# Shaping a nanobody to an Ltp-like lipoprotein

The target is a putative host cell surface-exposed lipoprotein from Actinomycetota, with an Ltp-like helix-turn-helix region. This sequence may be just one domain of it: MKPSPSPTVKTTSVKPSVKPSPSPTVKPSVKPSVKPSPKIIVKKETLSQKNAVKAAENYIRIMPFSRDGLIKQLKYEGYSTADATYAVDKLKIDYNKQALKAAETYLDMMAFSRSGLIKQLKYEGYTTKQATYAVDKVGL

The binder is a nanobody that starts as: QVQLVESGGGLVQAGGSLRLSCAASGSISRYRMLGWYRQAPGKQRELVAAIASGGIIDYADSVKGRFTLSRDNAKNTVYLQMNSLKPEDTAVYYCNVRRLRDYWGQGTQVTVSS

Predicted structure:
């Protein structure tokens, strides 16, 4: 039996104005010697989440993005914040590599000092560690 | 897809000034870079001035102190104030913005006579 840690009723007030108790639907959790495996509840991806994942993959193929930048791009296309965040985090993107690609792109377009390029990458939503890694790697 | 329309070019005597404008059909605040390039006859297109979205501006050495790049995000317009113009500034000037891809304007001619 699993402890039922539900926050519970304490006061007696009636009305029924306030509820009583949670009903924990609890699977048996006591384990006899050979027990069935516990049921695993697997959340099914919605179609919107699957589409957001595909969109995020496509954007990363076109250009580099920070985590926040990719979320913003998906929201601009109409994905909810929740679906955009889910998709971006599911992909396990290497943001050091993304920051490096972004730094290379900026240097191909215009000149930057080290501090200027770090500032620009942070403006794009890269963390300080990601921006510093990228700028070191390009030799600034 | 954005369209860019340059204006403000023309003929001016050396030492004069011009102000170029680039009107965008959509929001310029979304672009990672906005800028001006120029191409003189027989030469490759070269950067004149660019601003990254975070505000850092790069000028070509040949124009530093004479040209000023600015933007107005509310009007979706990029400007290039060109002072102390020299004959070597004669070129077609192109507006450029970049995010997922590059977009270019049609160009505006600047001719600086001696």
């Amino acid at each position: 039996m699993k402890p039922s840690p539900s926050p519970t009723v304490k006061t007696t007030s009636v009305k029924p104005s306030v509820k009583p108790s949670p009903s924990p639907t609890v699977k048996p959790s006591v384990k006899p010697s050979v027990k069935p495996s516990p049921k695993i509840i697997v959340k099914k991806e919605t179609l919107s989440q699957k589409n957001a994942v595909k969109a995020a993959e496509n954007y990363i193929r076109i250009m580099p993005f920070s985590r926040d930048g990719l979320i913003k791009q998906l929201k601009y296309e109409g994905y909810s914040t929740a679906d955009a965040t889910y998709a971006v985090d599911k992909l396990k993107i290497d943001y050091n590599k993304q920051a490096l690609k972004a730094a290379e792109t900026y240097l191909d377009m215009m000149a930057f000092s080290r501090s200027g390029l770090i500032k620009q990458l942070k403006y794009e939503g890269y963390t300080t560690k990601q921006a510093t890694y990228a700028v070191d790697k390009v030799g600034l | 897809q954005v369209q860019l329309v340059e204006s403000g070019g023309g003929l001016v005597q050396a030492g004069g000034s011009l102000r170029l404008s680039c009107a965008a059909s959509g929001s310029i605040s979304r672009y990672r870079m906005l800028g001006w390039y120029r191409q003189a006859p027989g030469k490759q297109r070269e950067l004149v001035a660019a601003i990254a979205s975070g505000g850092i501006i790069d000028y070509a050495d040949s124009v530093k102190g004479r040209f000023t790049l600015s933007r107005d995000n509310a009007k979706n317009t990029v400007y290039l104030q060109m002072n102390s113009l020299k004959p070597e500034d004669t070129a077609v000037y192109y507006c450029n913005v970049r995010r997922l891809r590059d977009y270019w304007g049609q160009g505006t001619q600047v001719t600086v006579s001696s």

The site includes the target's helical residues Tyr59, Ile62, Gln73, Tyr76, Thr105, Tyr106, Met109, Gln120, Tyr123 and Glu124, along with loop residues Met63 to Phe65 and Met110 to Phe112. Numbering runs sequentially along each chain, not by an antibody scheme.

All structures and outcomes here are computed predictions, not measurements of binding. Each variant is made from, and compared with, the best design so far.

## The CDR1 arginines and the CDR2 loop

The binder's Arg30 rests on target Tyr76, while its Ser53 hydrogen-bonds to target Gln120 and Glu124 and lies against Tyr123. What follows from mutating Arg30 to Thr and Ser53 to Phe?

The predicted effect is strongly negative, and the complex can no longer be modelled with confidence. Phenylalanine cannot replace serine's hydrogen bonds, and threonine has little of arginine's reach, but either mutation could be responsible.

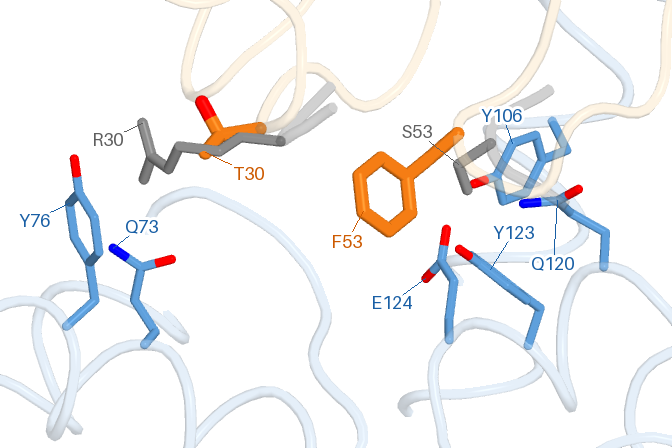
Arg30 to Thr and Ser53 to Phe near target Tyr76, Gln120, Tyr123 and Glu124, with old side chains gray, new ones orange and target residues blue. Each close-up shows one of several predicted models, with close polar atoms joined by dashes; only those that persist from model to model count as bonds in the text.

Binder Asp58 touches target Met110 and Ala111 and hydrogen-bonds to the Ala111 backbone. How does Asp58 to Glu fare?

It is expected to hurt. Glutamate keeps the hydrogen bond and the Met110 contact but stops packing against Ala111, although binder Ile56 now reaches Met110. The longer side chain probably fits this loop less neatly.

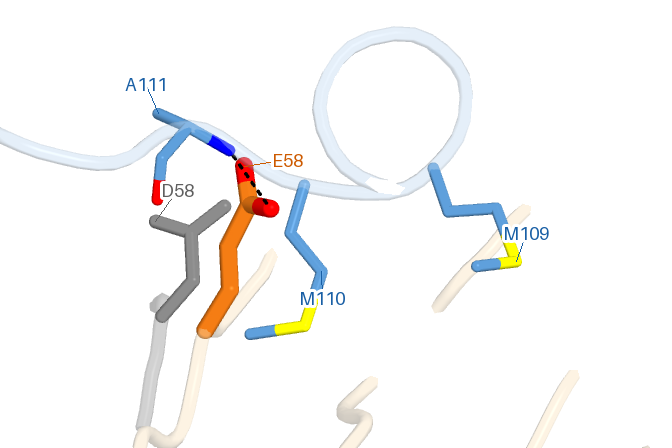
Asp58 to Glu beside target Met109, Met110 and Ala111.

Binder Arg32 lies against target Met63 and Tyr106, hydrogen-bonds to the Pro64 backbone and forms a salt bridge with Glu124. Binder Ala50 touches target Met110. What if we mutate Arg32 to Lys and Ala50 to Ser?

The pair is expected to hurt badly. Lysine still meets Met63 and Tyr106 but loses both polar links, and serine only grazes Met110. Keeping a positive charge need not preserve arginine's geometry, though the added polarity beside methionine may also be costly.

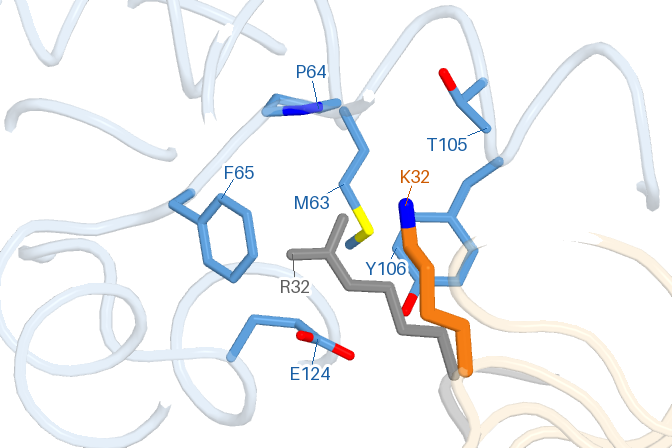
Arg32 to Lys among target Met63, Pro64, Tyr106 and Glu124.

What does Asp58 to Ile do, at the binder position that meets target Met110 and the Ala111 backbone?

The predicted effect is large and negative, with no reliable placement of the binder. A branched hydrocarbon cannot accept a hydrogen bond, so it may leave the target's backbone without a partner.

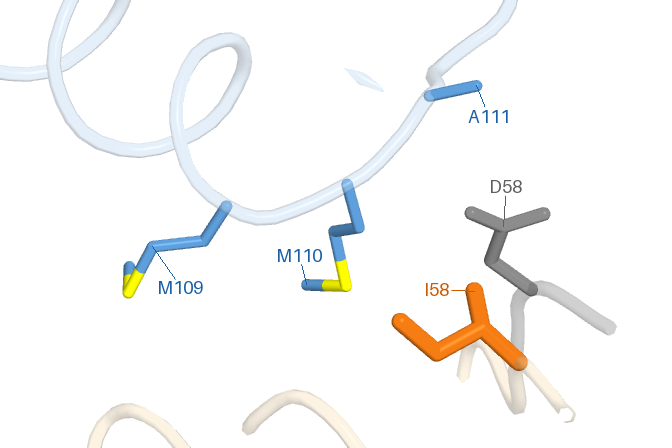
Asp58 to Ile next to target Met110 and Ala111.

And Asp58 to Asn, which presents an amide to the same target loop?

This mutation is expected to hurt. Asparagine packs against Met110 and Ala111 but misses the hydrogen bond. Taken together, these substitutions suggest that both aspartate's short length and its carboxylate matter.

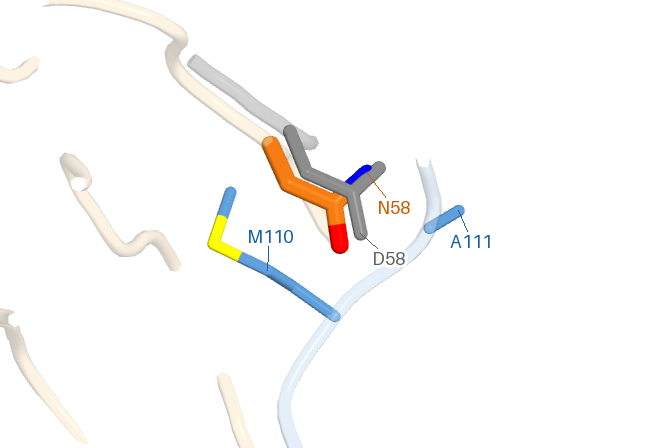
Asp58 to Asn with target Met110 and Ala111.

Binder Ile56 sits against target Phe112 and Gly116. What comes of Ile56 to Thr?

The predicted effect is positive, and this variant becomes the best design so far. Threonine keeps Phe112 and exchanges Gly116 for Met110, while binder Leu100 loses touch with target Ile62. A smaller branched residue may settle more easily here, though the contacts offer no clear explanation.

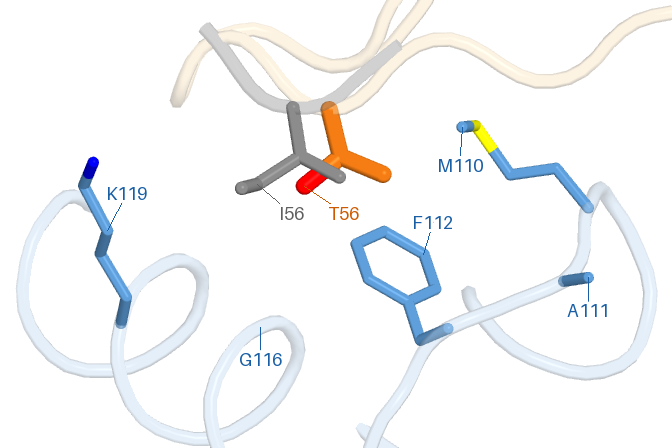
Ile56 to Thr near target Met110, Phe112 and Gly116.

In this design, binder Ser53 hydrogen-bonds to target Gln120 and touches Tyr123, while binder Tyr103 has no lasting contact with the target. How do Ser53 to Thr and Tyr103 to Asn work out?

Together they are expected to hurt considerably. Threonine retains serine's contacts, and asparagine stays clear of the target, so the contacts do not account for the result. The extra methyl might crowd the site, or the tyrosine might support the nanobody's own structure.

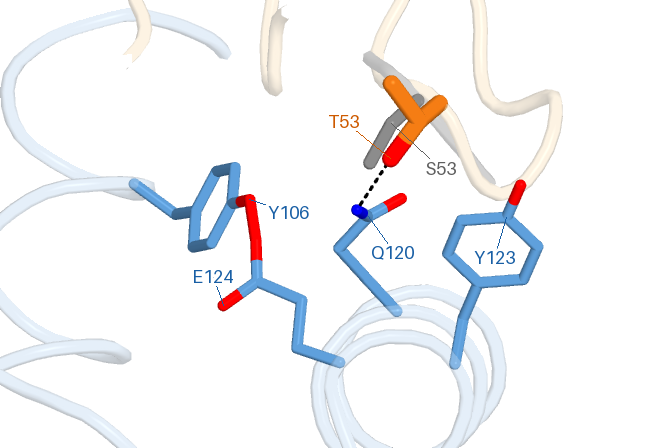
Ser53 to Thr beside target Gln120, Tyr123 and Glu124.

## The target's methionine pair and neighbouring helix

Binder Met33 lies on target Met109 and Met110, and binder Arg99 now only brushes target Met63. What is the effect of Met33 to Phe with Arg99 to Gly?

The combination is expected to help, and both mutations are carried forward. Phenylalanine keeps the methionines and adds Thr105 and Tyr106, while glycine remains marginal to the interface. Binder Arg32 regains links to target Pro64 and Glu124, and binder Arg98 leaves Met109. An aromatic ring plausibly covers this largely nonpolar patch better, but removing the arginine could also contribute.

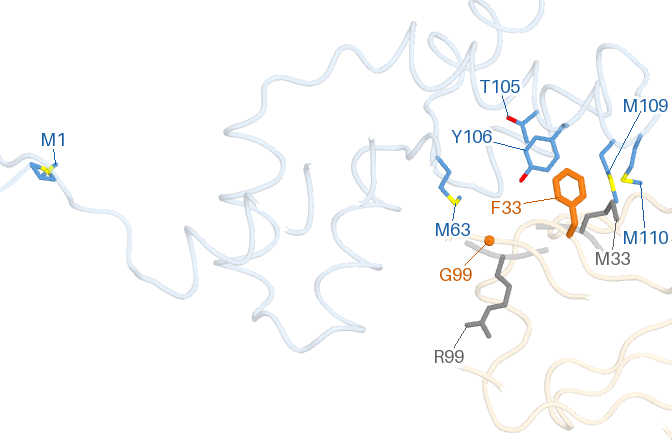
Met33 to Phe and Arg99 to Gly with target Met63, Thr105, Tyr106, Met109 and Met110.

Binder Ser53 now hydrogen-bonds to both Gln120 and Glu124 of the target, beside Tyr123. What happens with Ser53 to Leu?

The predicted effect is sharply negative. Leucine touches Tyr123, but only its backbone bonds to Gln120, and the Glu124 bond disappears. Binder Arg32 also loses packing against target Met63 and Glu124. This polar spot appears to suit a small hydroxyl side chain better than a bulky hydrocarbon.

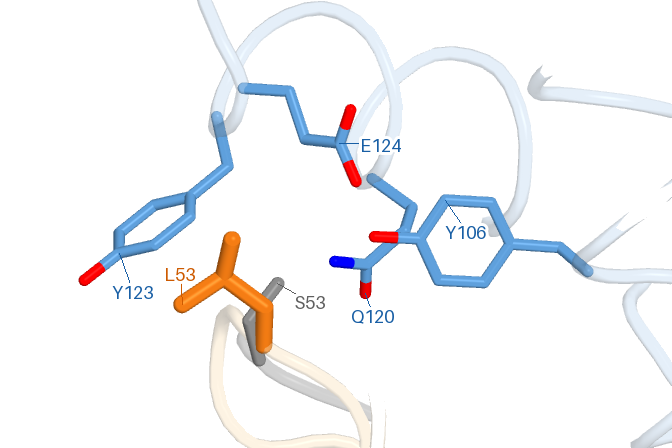
Ser53 to Leu among target Gln120, Tyr123 and Glu124.

Binder Ala50 at this stage scarcely reaches target Met109 and Met110. How does Ala50 to Val compare?

Its predicted effect is positive, so it joins the best design so far. Valine packs against both methionines, probably filling space that alanine left open. Binder Arg98 returns to Met109 as binder Leu47 loses that contact.

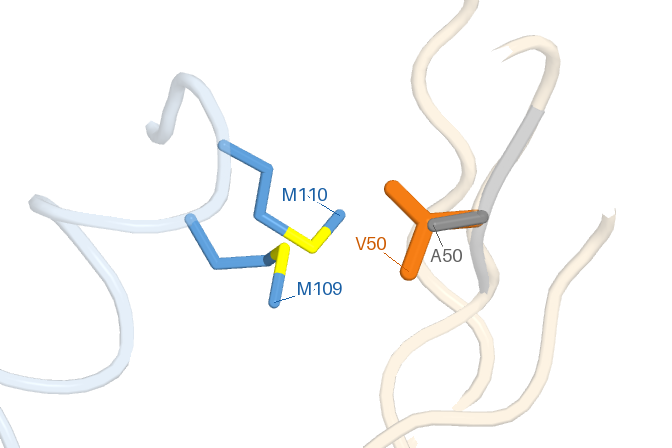
Ala50 to Val beside target Met109 and Met110.

## Across the three CDRs

Binder Arg32 currently rests on target Met63 and Tyr106, without its earlier polar links. What does Arg32 to Val bring?

It is expected to hurt. Valine keeps both contacts, but other binder residues shift. Arg30 trades target Gln73 and Tyr76 for Phe65 and a Glu124 salt bridge, Ser27 reaches Tyr76, and Asp58 loses its bond to Ala111. Arg32 may therefore help position the surrounding interface.

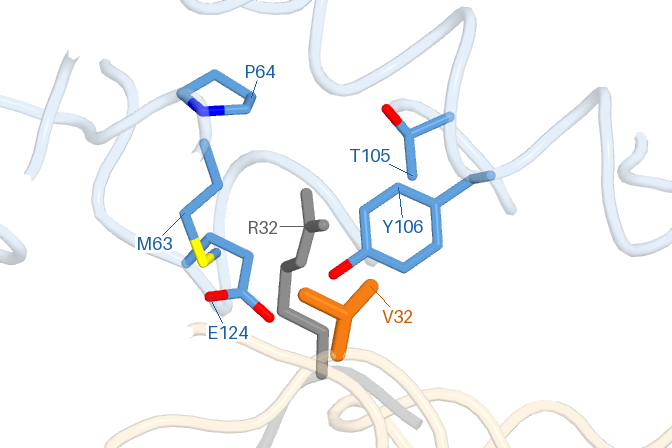
Arg32 to Val near target Met63, Tyr106 and Glu124.

Binder Thr56 contacts target Met110 and Phe112. Where does Thr56 to Arg lead?

The predicted effect is negative, even though arginine keeps those contacts and adds a hydrogen bond to the Ala111 backbone. The cost of confining a long, charged side chain may outweigh the new bond.

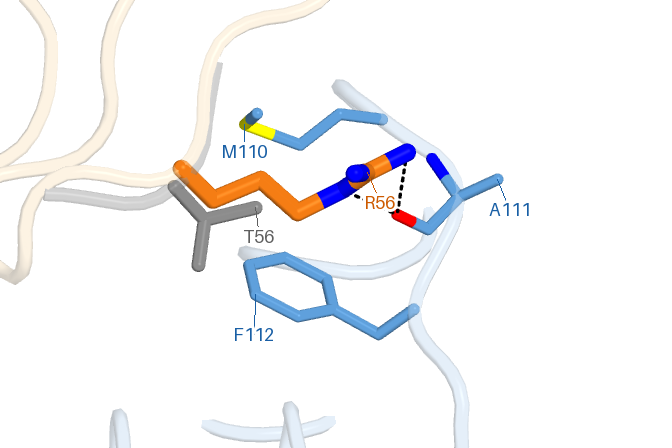
Thr56 to Arg with target Met110, Ala111 and Phe112.

Binder Phe33 covers target Thr105, Tyr106, Met109 and Met110, while binder Leu100 nestles among target Tyr59, Ile62, Met63, Phe65 and Gln73. What about Phe33 to Tyr with Leu100 to Phe?

These mutations are expected to hurt substantially. The tyrosine hydrogen-bonds to the Thr105 backbone and keeps its other neighbours, but the new phenylalanine retains only Tyr59 and Gln73. Binder Arg98 also loses Met109. A rigid ring may fit leucine's pocket poorly, although neither mutation is tested alone.

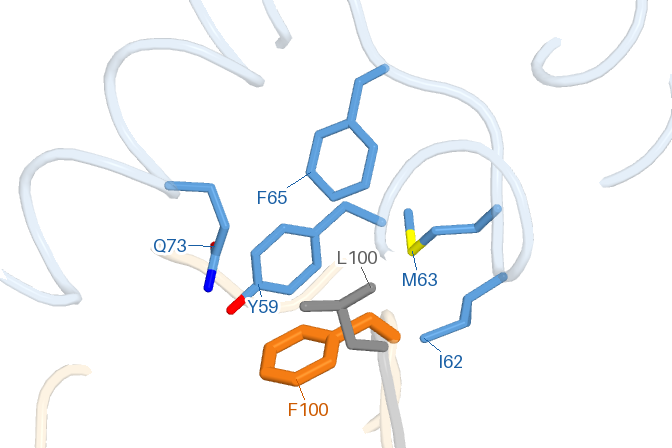
Leu100 to Phe among target Tyr59, Ile62, Met63, Phe65 and Gln73.

Binder Val50 sits against target Met109 and Met110. What results from Val50 to Tyr?

The predicted effect is strongly negative. The nanobody adopts a different pose, with the tyrosine against target Ile62. The space beside the methionines seems large enough for valine but too tight for this ring.

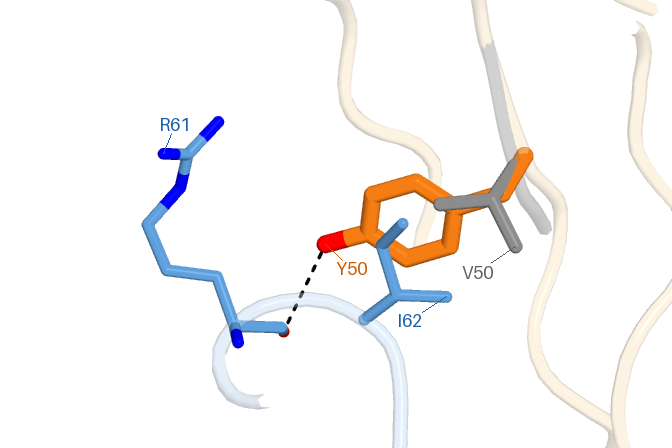
Val50 to Tyr near target Arg61 and Ile62, with the old binder superimposed on the new pose.

With binder Arg32 on target Met63 and Tyr106, and binder Thr56 on target Met110 and Phe112, how do Arg32 to Tyr and Thr56 to Tyr perform?

They are expected to hurt a great deal. Both keep the old contacts, while Tyr32 adds target Pro64 and Thr105, and Tyr56 bonds to the Ala111 backbone. Binder Arg30 and Ser27 shift as they did with Val32, and binder Ala52 loses Met110. The rings may displace their neighbours, but their separate effects are unknown.

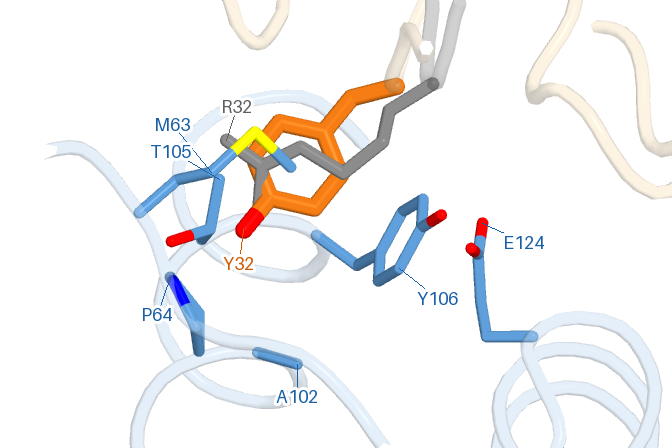
Arg32 to Tyr among target Met63, Pro64, Thr105 and Tyr106.

## The whole interface

The best design overall combines Met33 to Phe, Ala50 to Val, Ile56 to Thr and Arg99 to Gly. Its interface is modelled confidently, and the predicted effect relative to the start is strongly positive.

Its sequence is: QVQLVESGGGLVQAGGSLRLSCAASGSISRYRFLGWYRQAPGKQRELVAVIASGGTIDYADSVKGRFTLSRDNAKNTVYLQMNSLKPEDTAVYYCNVRGLRDYWGQGTQVTVSS

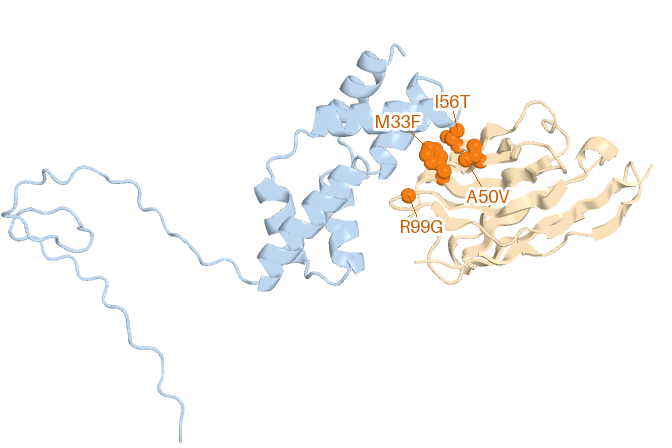
The final complex, with the target pale blue, the binder pale orange and side chains that differ from the start as orange spheres.

The predictions favor well-fitted nonpolar side chains over the target's Met109 and Met110: valine at binder position 50 and phenylalanine at 33, the latter tested alongside Gly99. They also favor compact threonine at 56 beside target Phe112, and retaining Leu100 in the pocket around target Tyr59 and Phe65.

Around this packing, they favor keeping binder Ser53 for target Gln120 and Glu124, Asp58 for the Ala111 backbone, Arg32 against Met63 and Tyr106, and Arg30 by Gln73 and Tyr76. They disfavor bulky residues at binder positions 50, 53 and 56, and even close substitutes for Asp58. An added hydrogen bond or contact is not enough, on its own, to improve the predicted interface.